The target is ribonuclease Z from Lutibacter sp., possibly a single domain of it.

Target sequence: MKITKTDNYLLIKPNGGSITEFVEKLIKEEKLIKENNLILDISEKFNTDFLNLNVFLPLNKQHKQNGTSFVIIFNNAFEEDLLDELDIVPTLTEAIDIIEMDNISRDLGF

Starting nanobody, numbered sequentially along the chain: EVQLQESGGGLVQAGGSLRLSCAASGRTSGIYMYGWFRQAPGKEREFVAEIKWSSSNTYYADSVKGRFTISRDNAKNTVYLQMNSLKPEDTAVYYCAALVKGDPASVYWGQGTQVTVSS

The two are predicted to dock like this:
């Protein structure tokens, strides 16, 4: 997986293997993931008709517990029920906007 | 400007249920998220629940998980807090808050509604 670190978030892209293998690698990097806002750009590598994004729910819960943001860039079909739990957006610009608003909300006591 | 008005507070016996409402008016199109907070006498205000506008993503304080549910009705510009299995420890003034996009971003607070849970 390819990791780009910024002052405000980690941008992570898969570079091979299955989605399950990708999630396992993310979980193994738990200290890095827990301490940072995270943007997963999976739009290009796993661009199928329907991708099971439920695999990301454990990571999302971990970020909620740590007070960091977890955002997925994905622009193909998925279960709409996941929008009750996950921040899924079609572009990097929208993902960055979510990170910035979440940081503001935390600073204001949300 | 956004105005928030809470309602639905009152006296309820332990184990009972109560539904709070928060009606938003004014320039509501910029709202990013709503929150419910509470403050018991002599204590600091604490977070209860939040809901994002765009993703419907919700989050709860550990003390209320499984008992409280935040929801919204976009047509009415209203956010709800369904409180089940109420305990005396839930007694507090409950405040609705809205975080509004802007430069700078702004937070708006309601006046609060009293919830009293008797044993």
């Amino acid at each position: 997986m390819k990791i780009t670190k910024t002052d405000n978030y980690l941008l992570i892209k898969p570079n091979g293997g299955s989605i399950t293998e990708f999630v396992e690698k993310l979980i193994k990097e738990e200290k890095l993931i827990k301490e940072n806002n995270l943007i997963l750009d999976i739009s290009e590598k796993f661009n199928t008709d329907f991708l099971n994004l439920n695999v990301f729910l454990p990571l999302n819960k971990q970020h909620k517990q740590n007070g960091t943001s977890f955002v997925i860039i994905f622009n193909n079909a998925f279960e709409e029920d996941l929008l009750d739990e996950l921040d899924i957006v079609p572009t990097l610009t929208e993902a960055i906007d979510i990170i910035e608003m979440d940081n503001i909300s935390r600073d204001l006591g949300f | 400007e956004v105005q928030l008005q809470e309602s639905g507070g009152g006296l309820v016996q332990a184990g009972g249920s109560l539904r709070l409402s928060c009606a938003a008016s004014g320039r509501t199109s910029g709202i990013y998220m709503y929150g419910w907070f509470r403050q018991a006498p002599g204590k600091e205000r604490e977070f209860v629940a939040e809901i994002k506008w765009s993703s419907s993503n919700t989050y709860y304080a550990d003390s209320v998980k499984g008992r409280f549910t935040i929801s919204r009705d976009n047509a009415k510009n209203t956010v709800y807090l369904q409180m089940n299995s109420l305990k005396p420890e839930d007694t507090a003034v409950y405040y609705c808050a809205a975080l509004v996009k802007g430069d700078p971003a702004s937070v708006y607070w309601g006046q609060g509604t009293q919830v009293t849970v008797s044993s």

All structures and binding effects described here are computed, not measured.

The first step is Y32F+N57D+A97D. In the binder, CDR1 Tyr32 touches target Met101 and Asp102, CDR2 Asn57 hydrogen-bonds to target Lys64, Glu85 and Asp87, and CDR3 Ala97 meets target Phe110. Probably, the edits leave the binder holding far less tightly, and no reliable complex emerges. New carboxylates beside an acidic loop and an aromatic ring are plausible causes.

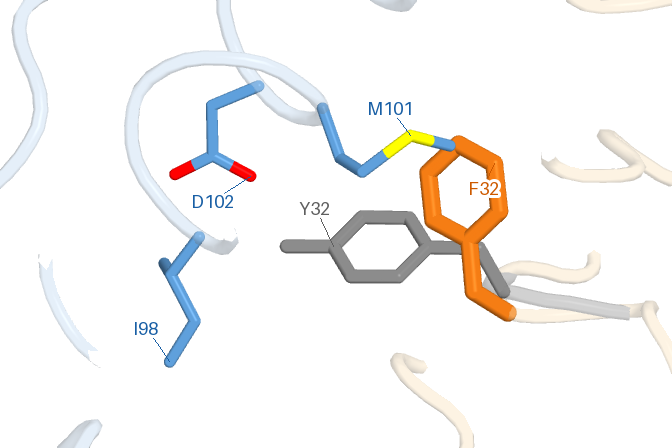
Y32F overlaid on the earlier pose near target Ile98, Met101 and Asp102, with the old side chain gray, the new orange and the target blue. Dashes in these pictures mark polar contacts in a single prediction; only those that persist from model to model count as bonds in the text.

E50W+N57Y+Y59W again replaces Asn57, along with its CDR2 neighbours Glu50, which grazes target Phe110, and Tyr59, which rests on target Lys64. The predicted verdict on binding is much worse. The binder cannot be placed with confidence, perhaps because the larger rings crowd the interface.

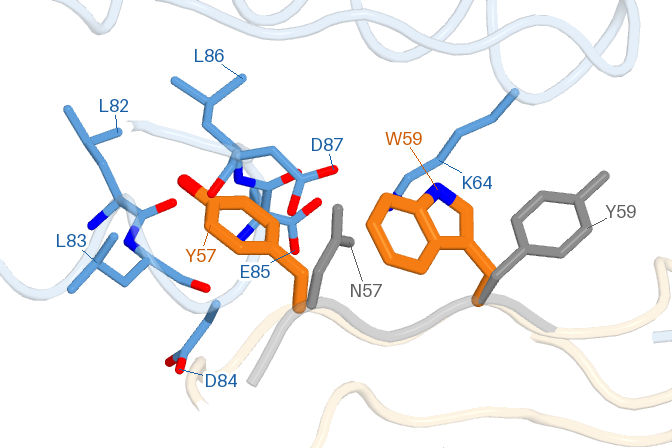
N57Y and Y59W overlaid on the earlier pose near target Lys64 and Leu82 to Asp87.

M33K+K101R changes CDR1 Met33, which lies against target Ser105 and Phe110, and CDR3 Lys101, against target Met101. The pair is likely an improvement and becomes the working design. Lys33 hydrogen-bonds to target Ser105 and the Phe110 backbone, while Arg101 adds a salt bridge to target Asp97. Both keep nonpolar contact while adding polar partners, which may outweigh some lost framework packing.

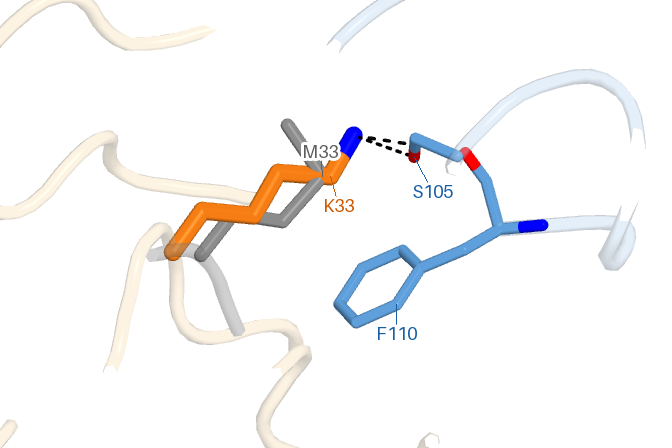
M33K beside target Ser105 and Phe110.

Consider next K33T+R101F, at those same positions. It is predicted to hurt binding severely, leaving no dependable pose. Threonine is probably too short to replace lysine, and phenylalanine cannot form a salt bridge.

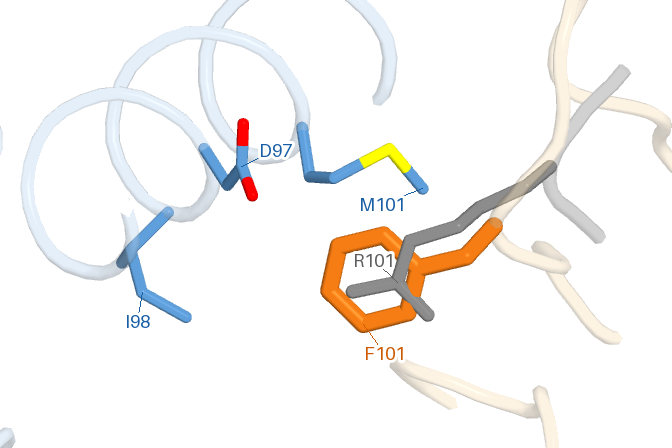
R101F beside target Asp97, Ile98 and Met101.

T58I+A97I+A98P alters CDR2 Thr58, hydrogen-bonded to the target's Asp84 backbone, and the CDR3 alanines near target Phe110. The model says this weakens the interface. Ile97 keeps its contact and Pro98 has no steady partner, while Ile58 merely rests against target Asp84. The lost hydrogen bonds may matter more than the contacts gained elsewhere.

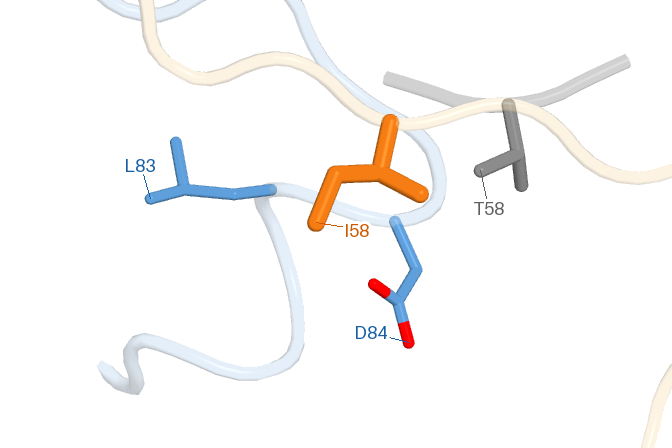
T58I beside target Leu83 and Asp84.

Y32F+S55T+N57S changes Tyr32, which hydrogen-bonds to target Asp102, and CDR2 Ser55 and Asn57, which both bond to target Asp87. The binder probably holds more tightly, and these edits join the working design. Phe32 lies on target Ile98 and Met101, Thr55 adds packing on target Asp87 and Ile98, and both Thr55 and Ser57 bond to that aspartate. Better nonpolar fit may repay the hydrogen bonds surrendered. Y32F was also in the first step, so it need not have caused that loss.

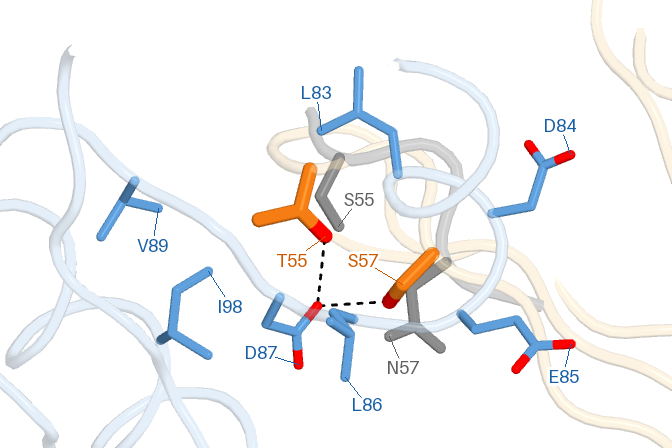
N57S and S55T beside target Leu83 to Asp87, Val89 and Ile98.

F32I+K52Y+S106D replaces the new Phe32, CDR2 Lys52, which forms salt bridges with target Asp87 and Asp102, and CDR3 Ser106, which skims target Leu108. Computed binding is sharply worse, with no trustworthy pose. Removing a positive charge from between acidic residues is a likely contributor.

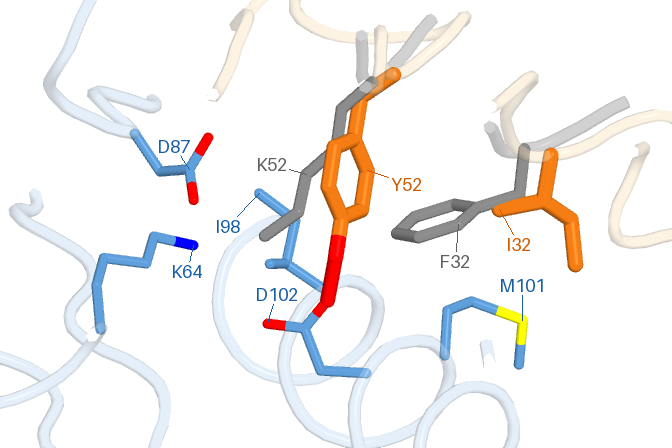
K52Y and F32I beside target Lys64, Asp87, Ile98, Met101 and Asp102.

E50M+T55W+S106T combines the lightly engaged Glu50 and Ser106 with Thr55, a partner of target Asp87. It is likely a major setback, and the complex is left uncertain. Tryptophan may be too bulky for a site that suits a small hydroxyl side chain.

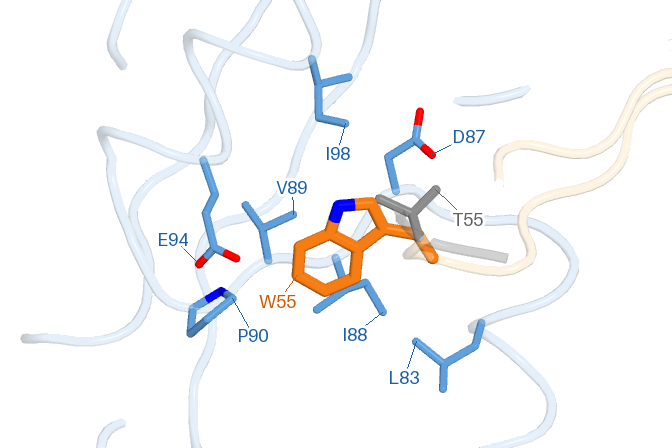
T55W overlaid on the earlier pose near target Asp87, Val89 and Ile98.

W53V+S54L+S106E involves little existing contact: in CDR2, Trp53 has no steady partner and Ser54 brushes target Ile98, while Ser106 skims target Leu108. The step is predicted to help binding and is carried forward. Leu54 reaches target Val89, Glu94 and Ile98, whereas Val53 and Glu106 stay peripheral. Covering this largely nonpolar patch is the likeliest explanation, though the edit is not tested alone.

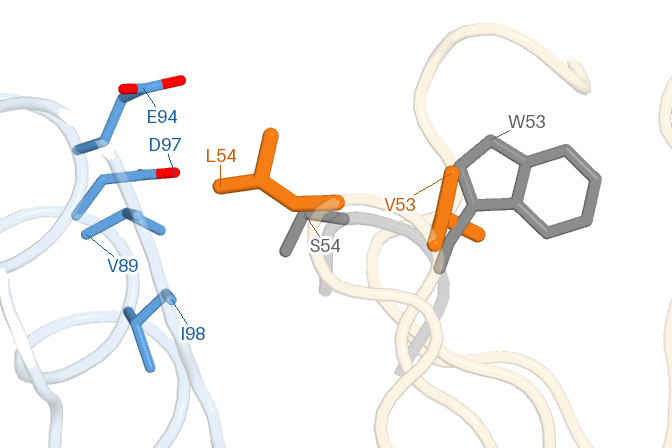
S54L and W53V near target Val89, Glu94, Asp97 and Ile98.

V53R+R101K changes the unengaged Val53 and Arg101, which touches target Asp97 and Met101. According to the model, the interface weakens. Lys101 retains both contacts and Arg53 finds none, but Leu54 leaves target Ile98 and Thr55 loses packing on target Asp87, suggesting a small shift of CDR2.

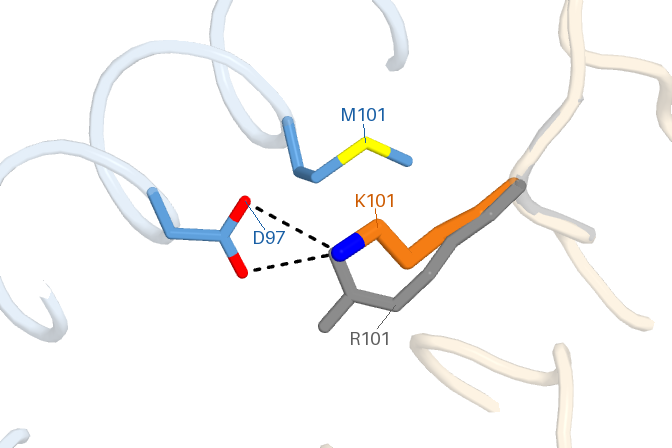
R101K beside target Asp97 and Met101.

K33L+R101K+A105P replaces Lys33, bonded to target Ser105 and Phe110, along with Arg101 and CDR3 Ala105, which lightly touches the target helix around Ile104. Binding is probably far looser. Lys101 keeps the salt bridge and Pro105 settles on target Ile104, but Leu33 only rests on target Phe110. Its missing hydrogen bonds may account for much of the loss.

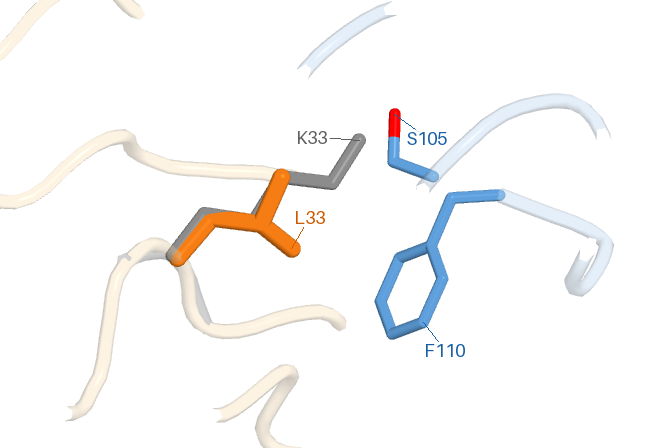
K33L beside target Ser105 and Phe110.

Y34L+K52R+S57N alters CDR1 Tyr34, at the edge of target Phe110, and Lys52 and Ser57, both engaging target Asp87. The modelled verdict is much worse. Leu34 stays marginal and Arg52 keeps the salt bridges, while Asn57 trades the bond to target Asp87 for backbone bonds to target Glu85 and Leu86. These contacts do not readily explain so large a drop.

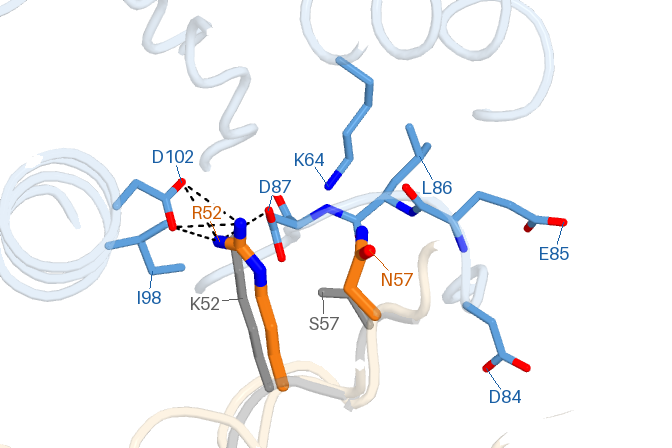
K52R and S57N near target Lys64, Asp84 to Asp87 and Asp102.

F32L+Y34N+A105P changes Phe32, lying across target Ile98 and Met101, and the marginal Tyr34 and Ala105. A large setback is expected. Leu32 keeps only target Met101, and Arg101 loses its hold on target Asp97 and Met101. The aromatic ring may help seat both binder loops on the helix, although the other edits could be responsible.

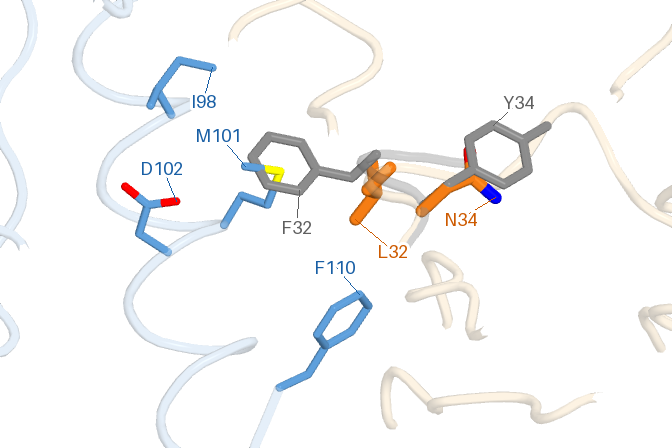
F32L and Y34N near target Ile98, Met101, Asp102 and Phe110.

S56G+R101K pairs CDR2 Ser56, just within reach of target Asp84, with the salt-bridging Arg101. In the prediction, it hurts binding. Gly56 remains marginal, and Lys101 now misses target Asp97. Every step containing R101K loses ground, hinting that arginine's longer, broader side chain fits better, though the edit always has companions.

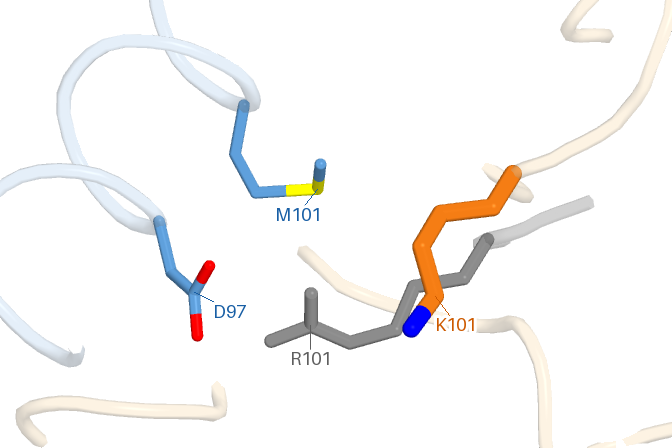
R101K near target Asp97 and Met101.

T58S+L99F replaces Thr58, bonded to target Asp84, and CDR3 Leu99, nestled among target Met101, Ser105 and Phe110. The model reports a weaker interface. Ser58 keeps only the bond between backbones, Phe99 touches only target Phe110, and Lys33 loses its hold on that residue. The ring may fit this space less well than leucine.

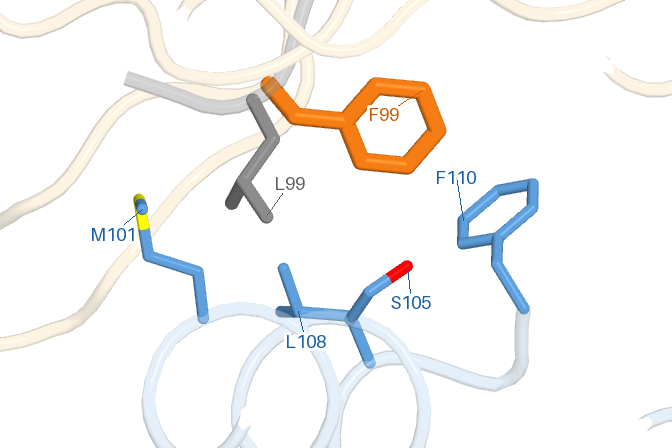
L99F beside target Met101, Ser105, Leu108 and Phe110.

L54D+T55N+Y59F alters Leu54 on the target's Val89 and Ile98 patch, Thr55 at target Asp87, and Tyr59 at target Lys64. The binder probably holds much less tightly. Asn55 keeps a hydrogen bond and Phe59 its packing, but Asp54 abandons the patch and sits near target Asp97. Lost burial and charge repulsion are the likely costs.

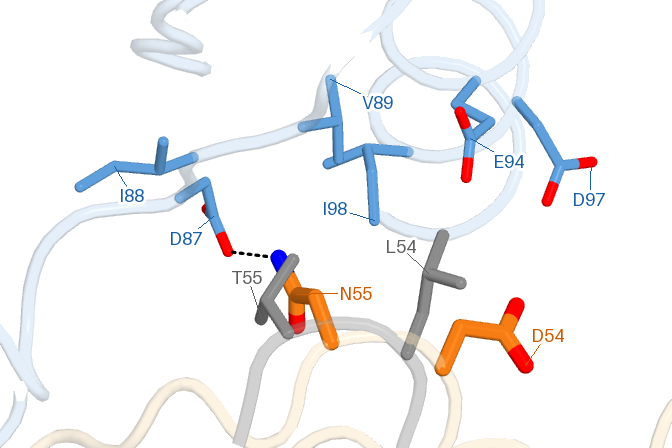
T55N and L54D near target Asp87, Val89, Asp97 and Ile98.

K52I+S57Y+A97L replaces Lys52 and Ser57, both partners of target Asp87, and Ala97 beside target Phe110. Predicted binding worsens greatly, and no convincing pose remains. Isoleucine cannot pair with the acids, and the larger residues may add crowding.

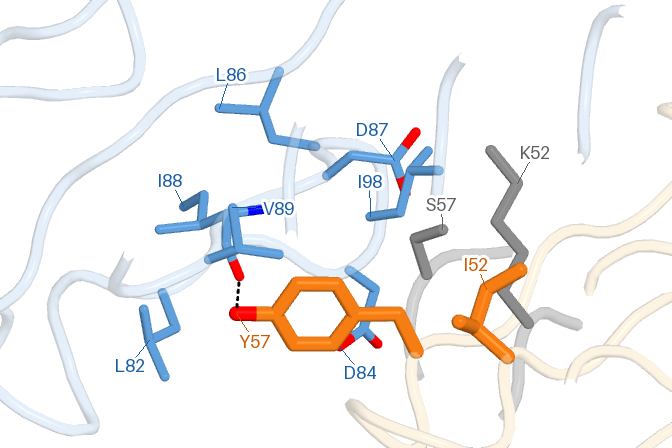
S57Y and K52I near target Asp84, Leu86, Asp87 and Ile98.

F32A+T58K+E106W changes Phe32 on the target helix, Thr58 at target Asp84, and Glu106 near target Leu108. This is likely a severe setback, with the binder's position unresolved. Losing the ring and the threonine hydroxyl could loosen separate parts of the interface at once.

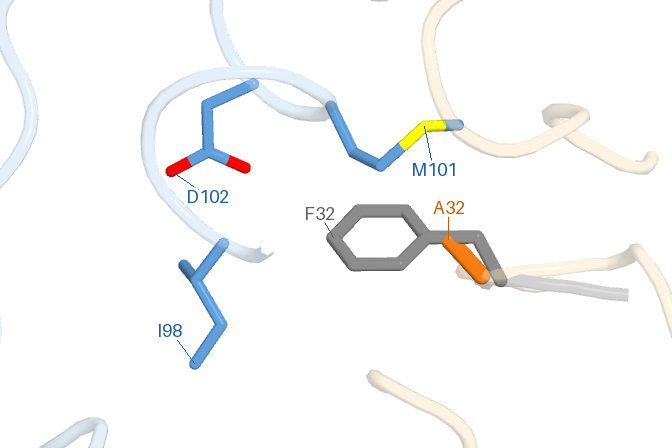
F32A overlaid on the earlier pose near target Ile98, Met101 and Asp102.

Y34P+T55M+Y59K replaces Tyr34 near target Phe110, Thr55 at target Asp87, and Tyr59 on target Lys64. It is computed to hurt binding badly. Met55 touches target Asp87 and Ile98 without a hydrogen bond, and neither Pro34 nor Lys59 holds a steady contact. Proline may distort the neighbouring Lys33, which loses its bond to target Phe110, and Lys59 may be repelled by the target lysine.

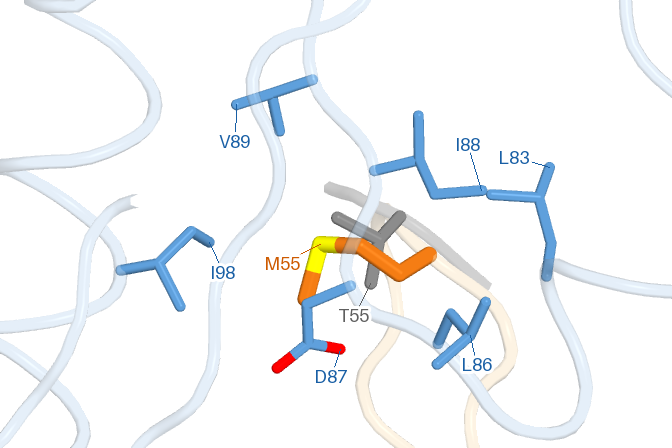
T55M near target Leu86, Asp87, Val89 and Ile98.

The best design therefore carries Y32F+M33K+W53V+S54L+S55T+N57S+K101R+S106E. It is predicted to bind far better than the starting nanobody, with a confidently modelled interface.

Final sequence: EVQLQESGGGLVQAGGSLRLSCAASGRTSGIFKYGWFRQAPGKEREFVAEIKVLTSSTYYADSVKGRFTISRDNAKNTVYLQMNSLKPEDTAVYYCAALVRGDPAEVYWGQGTQVTVSS

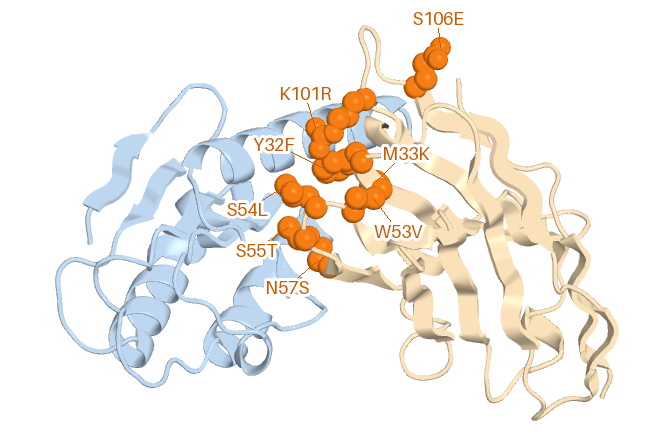
The final complex, with the target pale blue, the binder pale orange and the changed side chains as orange spheres.

For this target, the predictions favor nonpolar coverage bordered by well-placed polar groups, though each preference is inferred from combined edits. Binder Phe32 and Leu54 cover the target surface formed by Val89, Ile98 and Met101, while binder Phe37, Ala97, Leu99 and Val107 gather around target Phe110. Long, positive side chains suit binder positions 33, 52 and 101: lysine for target Ser105 and the Phe110 backbone, lysine for target Asp87 and Asp102, and arginine for target Asp97. The target's acidic loop is best met by small hydroxyl residues, binder Thr55, Ser57 and Thr58, with binder Tyr59 resting on target Lys64. The predictions disfavor bulky residues at binder positions 55 and 57, new acids facing the target's carboxylates, a smaller side chain at 32, and loss of the positive charge at 33, 52 or 101.